Designing a minibinder against a SAM-dependent methyltransferase

The surface this binder covers is a patch of helix, strand and loop on a SAM-dependent methyltransferase from Peptoniphilaceae, with hydrophobic side chains lying among charged residues and exposed backbone. The binder, 69 residues long, lays two helices across it. All structures and binding outcomes here come from computation, and none has been measured.

Target sequence, possibly one domain of the protein: MDYQIYFIPTPIGNLEDMTIRAINTLKKVDIIACEDTRESKKLLDYYEINKPLTSYHKFNETSKSIEIIENVKEGKTYGVITDQGMPGISDPGHILIKQCIEENVSYTILPT

Starting binder: HHHRLGLSREEEIREYYDMLKPHLNYRIYYILEDAEEEGGTKKSRKKAKRLIKKAIKPFKRNLIDFINQ

This is the structural model for those sequences.
């Protein structure tokens, strides 16, 4: 894996249209962070992606970002599924990306 | 979805750049907003300059890596 964190933007209503690149990336990461783990599990099961899920949303973003940064520095890789396309604009991804920049954690945003 | 439309490689690269550009713009906006909230001092402006340089690095790496794919 070339990056410690992979952001996977998903447009509304297009979670069923994930790119092959996104599916393959999610099959390779250690942990998947998503806003609603129950909803995301249904789609991930459809794609046969069997990875631990963790919630990452507005109400836990500070504590979860700290946990994610600590875990990737220990050698874990994360896929972060975001709603509405652009991670880090007005969603919980903003805090995590800020921390990546400050802590020199490598990340990428996958093409949609 | 543009892959399904048969875009040229150059068009794919431009589309990826267009996706990344607003992300960088908002990152810089928030860095400047934080500097203002910290009082707009010489110290807060030096921090903002450092963070802007750090914010540009992943943008450049992501774009260059995509070009090289």
């Amino acid at each position: 894996m070339d990056y410690q964190i992979y952001f996977i933007p998903t447009p509304i209503g297009n979670l069923e249209d994930m790119t092959i690149r996104a599916i393959n990336t999610l099959k390779k990461v250690d942990i998947i962070a998503c806003e609603d783990t129950r909803e995301s599990k249904k789609l991930l099961d459809y794609y046969e992606i069997n990875k631990p899920l963790t919630s990452y949303h507005k109400f836990n973003e500070t504590s979860k970002s700290i946990e994610i940064i600590e875990n990737v520095k220990e050698g874990k890789t994360y896929g972060v599924i975001t709603d509405q396309g652009m991670p880090g604009i007005s969603d919980p991804g903003h805090i995590l990306i800020k921390q990546c920049i400050e802590e020199n954690v490598s990340y990428t945003i996958l093409p949609t | 979805h543009h892959h399904r439309l048969g875009l040229s490689r150059e068009e794919e690269i431009r589309e990826y750049y267009d996706m990344l550009k607003p992300h960088l713009n908002y990152r810089i906006y928030y860095i400047l907003e934080d500097a203002e909230e910290e009082g707009g001092t010489k110290k807060s402006r030096k921090k903002a300059k450092r963070l802007i340089k750090k914010a540009i690095k992943p943008f450049k790496r992501n774009l260059i890596d995509f070009i090289n794919q």

Each round makes substitutions in the reference, the best design so far, and is compared with it.

Round 1. Q: On the binder's second helix, A55 rests against target I101 and F66 against target P111. What does A55Q+F66L do?
A: Predicted binding is much weaker, and the model cannot place the binder reliably. Glutamine may crowd a spot that suits alanine, or leucine may cover the proline less well than a flat ring does. The starting design remains the reference.

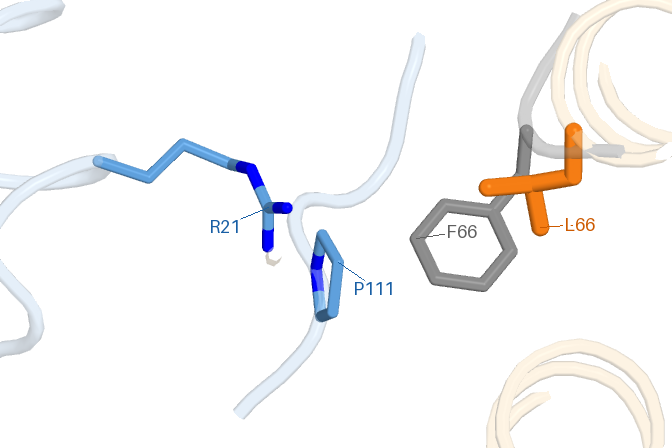
F66L, laid onto the reference pose near target R21 and P111, with the old side chain gray, the new one orange and target residues blue. Only one of the repeated predictions is pictured each time, with dashes for its possible hydrogen bonds; the text counts only contacts that most of the models share.

Round 2. Q: H23, on the first helix, hydrogen-bonds to target Y107 and the P87 backbone and touches I97 and I109. P58, on the second, lies against target Y107. How does H23N+P58I fare?
A: Predicted binding is stronger, and this becomes the reference. N23 keeps only the contact with target I109, while I58 still meets Y107. Binder K54 trades its backbone hydrogen bonds for one to target N104, and binder L51 and Q69 reach target E102 and R21, respectively. Replacing proline may steady the helix and offer a better hydrophobic surface, though asparagine could also contribute.

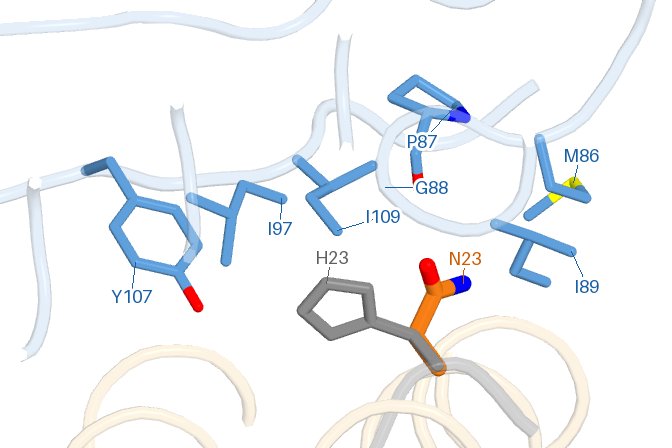
H23N among target P87, I97, Y107 and I109.

Round 3. Q: R27, on the first helix, hydrogen-bonds to target H94 and the G88 backbone and lies along I97 and I101. N62, on the second, touches and hydrogen-bonds to target T108. What follows from R27K+N62D?
A: The pair makes predicted binding far weaker, leaving no dependable pose. Aspartate cannot donate a side-chain hydrogen bond as asparagine can, and lysine may put charge near the isoleucines without reproducing arginine's bonds. Either could be responsible.

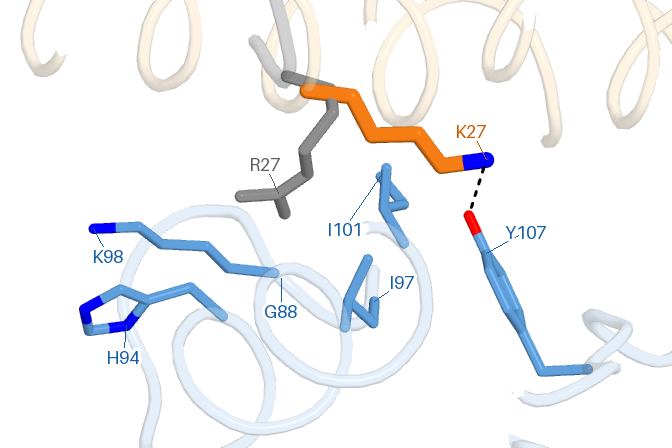
R27K near target G88, H94, I97 and I101.

Round 4. Q: Binder Y26 leans on target loop residue I89, and binder D65 hydrogen-bonds to target Y3. What happens with Y26W+D65F?
A: Much weaker binding is predicted. W26 still meets target I89 and F65 lies against Y3, but the hydrogen bond is gone, and binder R61 loses hold of target D2 and Y3. The added bulk at either position may fit poorly.

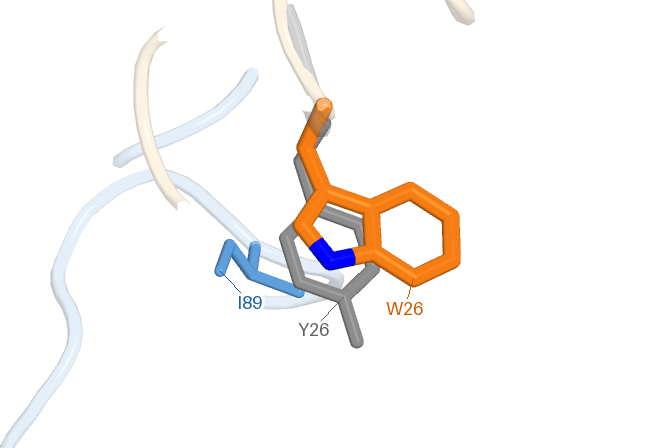
Y26W beside target I89.

Round 5. Q: M19, on the first helix, nestles against target M86, I109 and P111. R27 bonds to target G88 and H94 and covers I97 and I101. What is the effect of M19K+R27A?
A: Predicted binding is weaker. K19 only grazes target M86 and T112, and A27 hardly reaches I101. Both substitutions give up hydrophobic contact, which probably outweighs a new hydrogen bond from binder N62 to the target Y107 backbone.

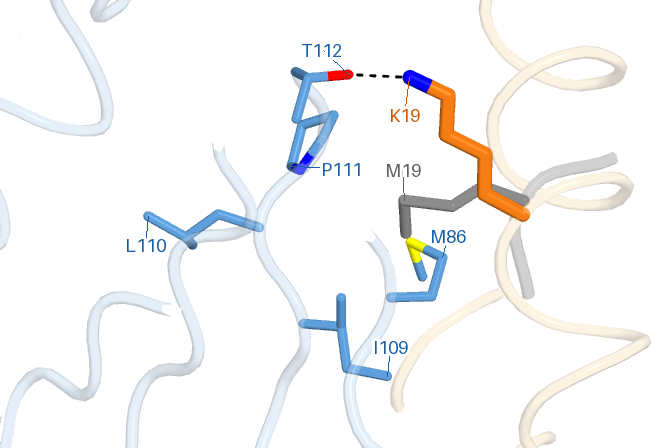
M19K near target M86, I109, P111 and T112.

Round 6. Q: Binder Y26 touches target I89, and binder I58 touches target Y107. How does Y26F+I58P compare?
A: It gives weaker predicted binding, although F26 now reaches target G88 and H94 as well as I89, and P58 still meets Y107. The contacts do not explain the loss. Proline's return to the helix is a plausible cause that agrees with round 2, but the missing tyrosine hydroxyl may matter too.

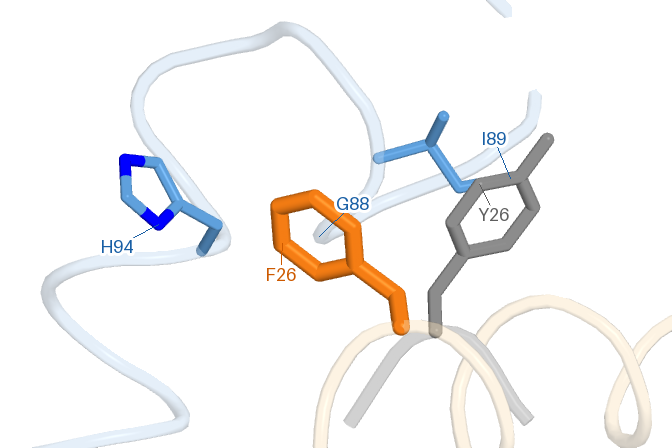
Y26F with target G88, I89 and H94.

Round 7. Q: Binder M19 sits against target M86, I109 and P111. Binder K54 lies along target I101 and hydrogen-bonds to N104. What does M19R+K54M bring?
A: Binding is predicted to be weaker. R19 hydrogen-bonds to target T112 but gives up methionine's packing, while M54 touches target I101 and N104 without a hydrogen bond. As in round 5, a charged side chain seems a poor match for the greasy patch under position 19, though the loss of K54 may share the blame.

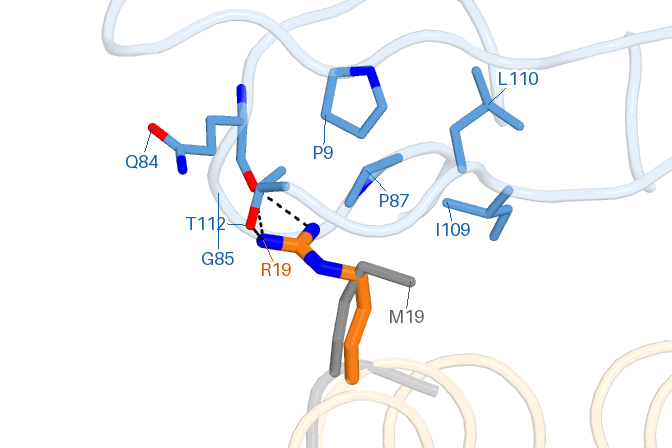
M19R near target P87, I109, L110 and T112.

Round 8. Q: On the second helix, I58 contacts target Y107 and F66 contacts target P111. What comes of I58F+F66V?
A: No convincing complex emerges, and predicted binding is far weaker. Phenylalanine may be too large at 58, or valine too short at 66. Round 1 also shrank F66, which suggests, without isolating it, that the ring matters.

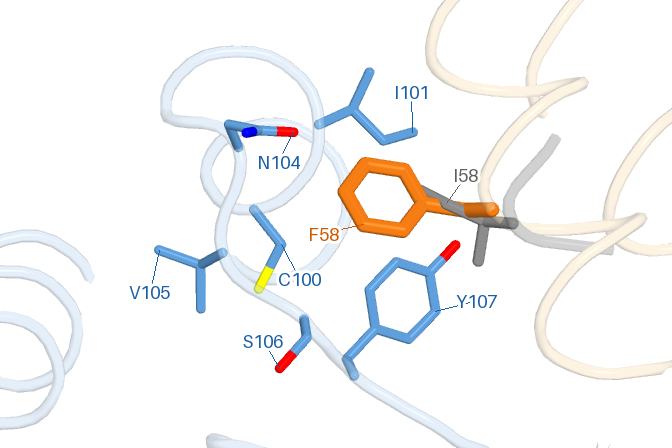
I58F near target I101, N104 and Y107.

Round 9. Q: Y16, on the first helix, hydrogen-bonds to the target I109 backbone and rests on P111. R27 spans target G88, H94, I97 and I101. How does Y16G+R27E turn out?
A: Predicted binding becomes much weaker, with the binder's placement uncertain. Glycine removes both ring and hydroxyl and may loosen the helix. Glutamate would bring a negative charge close to hydrophobic side chains and a backbone carbonyl.

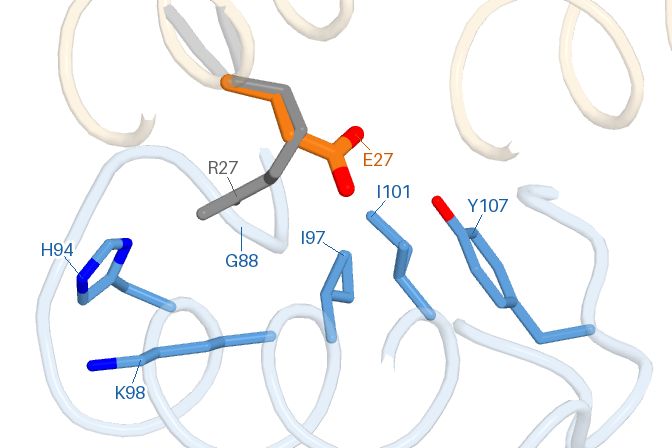
R27E, laid onto the reference pose near target G88, H94, I97 and I101.

Round 10. Q: P22, on the first helix, has no lasting target contact. R61, on the second, hydrogen-bonds to the target D2 backbone and touches Y3. What does P22R+R61V do?
A: Stronger binding is predicted, and both substitutions are carried forward. R22 just brushes target M86, and V61 just brushes Y3. Binder N62 gains a hydrogen bond to the target Y107 backbone, while binder L20 slips off I109. With so little direct contact, the gain may come from a more regular helix once the proline is gone.

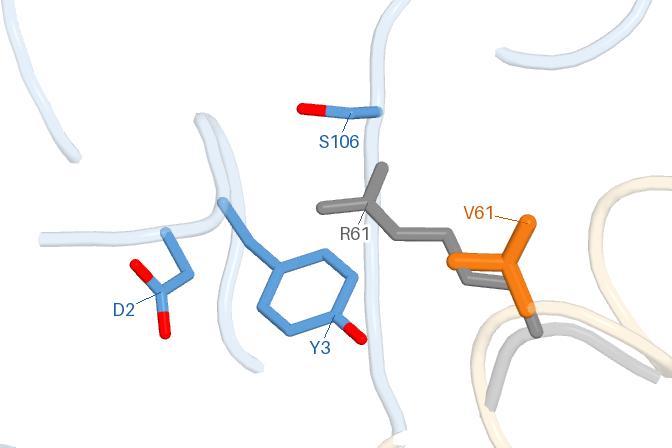
R61V near target D2, Y3 and S106.

Round 11. Q: Binder Y16 hydrogen-bonds to target T108 and the I109 backbone and covers P111. Binder N62 bonds to target Y3, T108 and the Y107 backbone. What is the result of Y16F+N62R?
A: Predicted binding is far weaker, and no pose can be trusted. Both substitutions disturb hydrogen bonding along the target strand: phenylalanine lacks the hydroxyl, and arginine is probably too long to stand in for asparagine.

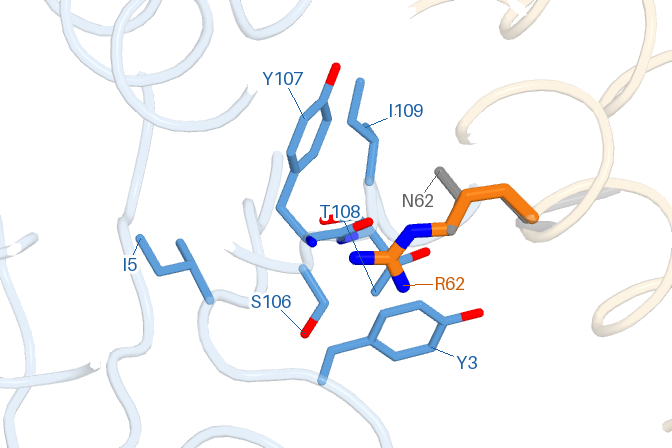
N62R, laid onto the reference pose near target Y3, Y107 and T108.

Round 12. Q: On the first helix, Y30 rests against target H94 and D34 forms a salt bridge with target K98. How does Y30G+D34A fare?
A: The model finds no settled pose and predicts much weaker binding. Losing the ring and the charge together probably releases this end of the binder from the target helix, and glycine may also destabilize the binder's own helix.

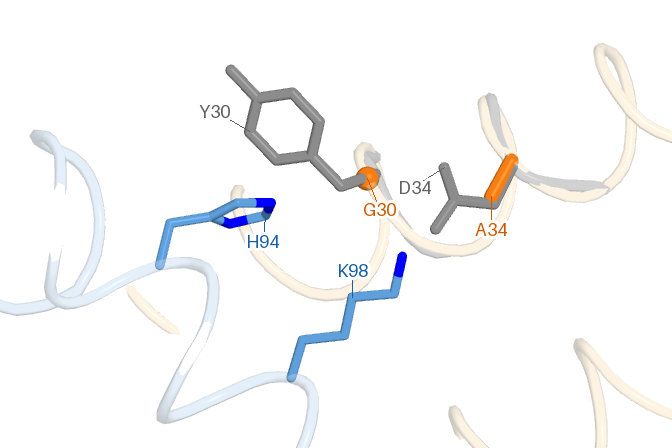
Y30G+D34A, laid onto the reference pose opposite target H94 and K98.

Round 13. Q: Binder Y16 bonds to target T108 and I109 and touches P111, while binder K54 touches target I101 and bonds to N104. What about Y16F+K54F?
A: Far weaker predicted binding results, again without a reliable pose. Y16F is shared with round 11, which points to the hydroxyl, although a rigid ring in place of lysine could be harmful in itself.

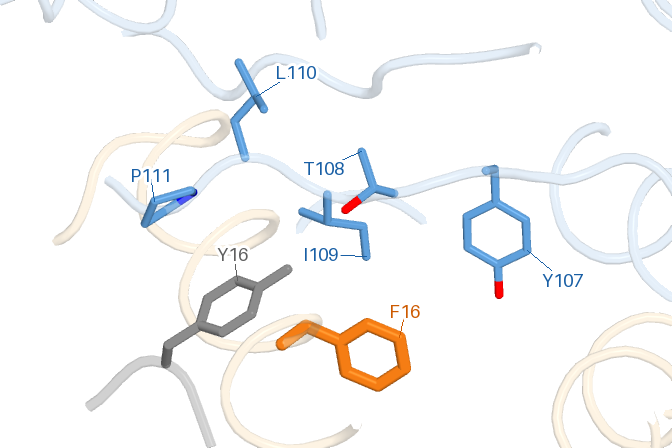
Y16F, laid onto the reference pose near target T108, I109 and P111.

Round 14. Q: Binder R27 hydrogen-bonds to target G88 and H94 and lies over I97 and I101. K57, on the second helix, has no persistent target contact. What follows from R27I+K57A?
A: Predicted binding is stronger, making this the new reference. I27 sits against target I97 with none of arginine's hydrogen bonds, and A57 stays clear of the target. A compact hydrophobe may suit this spot better than the charged or very small residues tried earlier. Alanine could also help by favoring the helix.

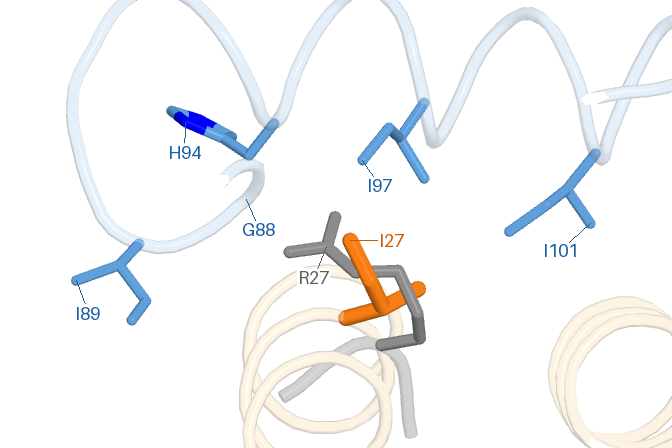
R27I among target G88, H94, I97 and I101.

Round 15. Q: I31, on the first helix, makes no regular target contact. Binder K54 touches target I101 and hydrogen-bonds to N104. What does I31V+K54A change?
A: The substitutions leave predicted binding weaker. V31 remains out of contact, while A54 scarcely touches target I101 and loses the bond to N104. Lysine's long chain and polar tip probably both count, consistent with rounds 7 and 13, though V31 might alter packing within the binder.

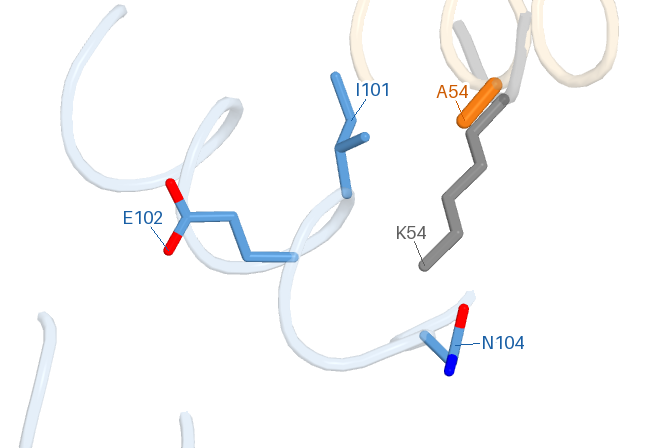
K54A near target I101, E102 and N104.

Round 16. Q: Binder Y30 lies against target H94, and binder V61 lightly touches target Y3. How does Y30F+V61I compare?
A: Predicted binding is about the same, so the reference stands. F30 keeps target H94 and adds K98, while I61 still only skims Y3. The ring at 30 seems to matter more than its hydroxyl.

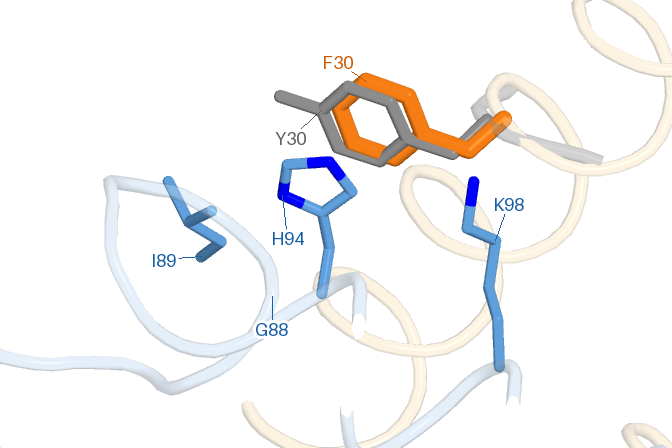
Y30F near target H94 and K98.

Round 17. Q: On the second helix, L51 touches target I101 and E102, and D65 hydrogen-bonds to target Y3. What happens with L51N+D65M?
A: There is little change in predicted binding, and neither substitution is kept. N51 retains only target I101, and M65 shifts to target D2. New hydrogen bonds from binder K54 to the backbone of target I101 and E102 may offset the lost contacts.

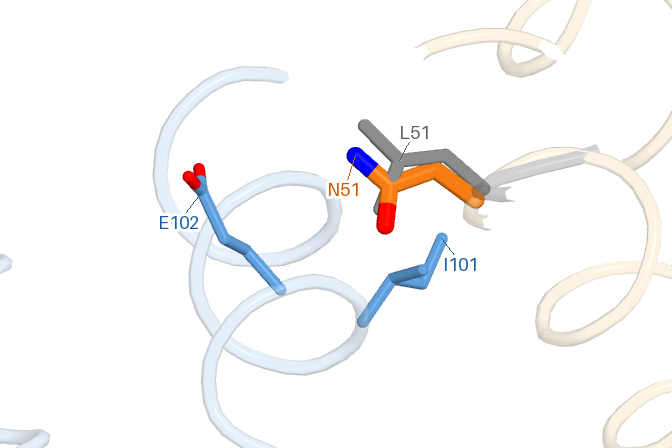
L51N beside target I101 and E102.

The best design is the reference from round 14, carrying P22R+H23N+R27I+K57A+P58I+R61V. Its predicted binding is much stronger than that of the starting binder, and its interface is modelled with confidence.

Final binder: HHHRLGLSREEEIREYYDMLKRNLNYIIYYILEDAEEEGGTKKSRKKAKRLIKKAIAIFKVNLIDFINQ

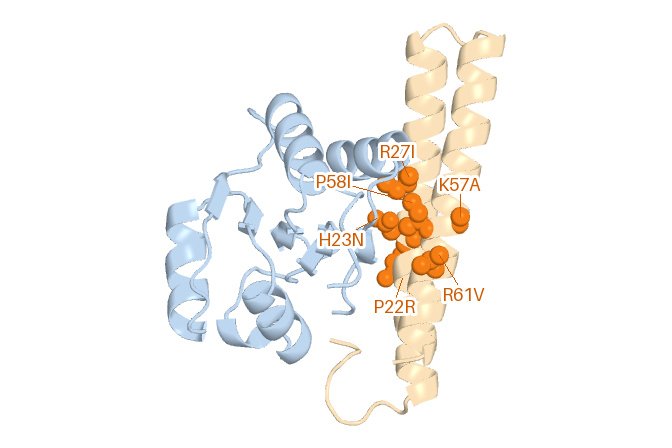
The final complex, with the target pale blue, the binder pale orange and side chains that differ from the start as orange spheres.

What does this target want from a binder? Substitutions always came in pairs, so preferences at single positions are inferences. Along the target's strand and the loop after it, the predictions favor a binder with tyrosine at 16 and asparagine at 62 for hydrogen bonds to target Y107, T108 and I109. They also favor hydrophobic cover: binder M19 on target M86 and I109, I58 on Y107, and F66 on P111. In the final model, binder N23 bonds to the target P87 backbone and binder Y26 rests on target I89.

Against the target's helix, the predictions favor isoleucine at binder position 27 facing I97, an aromatic ring at 30 facing H94, and lysine at 54 reaching across I101 to N104. Binder D34 and K47 form salt bridges with target K98 and E102, respectively. Binder positions 51, 61 and 65 appear more forgiving.

The predictions argue against proline at binder positions 22 and 58, charge at 19 or 62, losing the hydroxyl at 16, shrinking 66, and stripping 30 and 34 together. Large rings introduced at 54, 58 or 65, and tryptophan at 26, appear only in designs with much weaker predicted binding.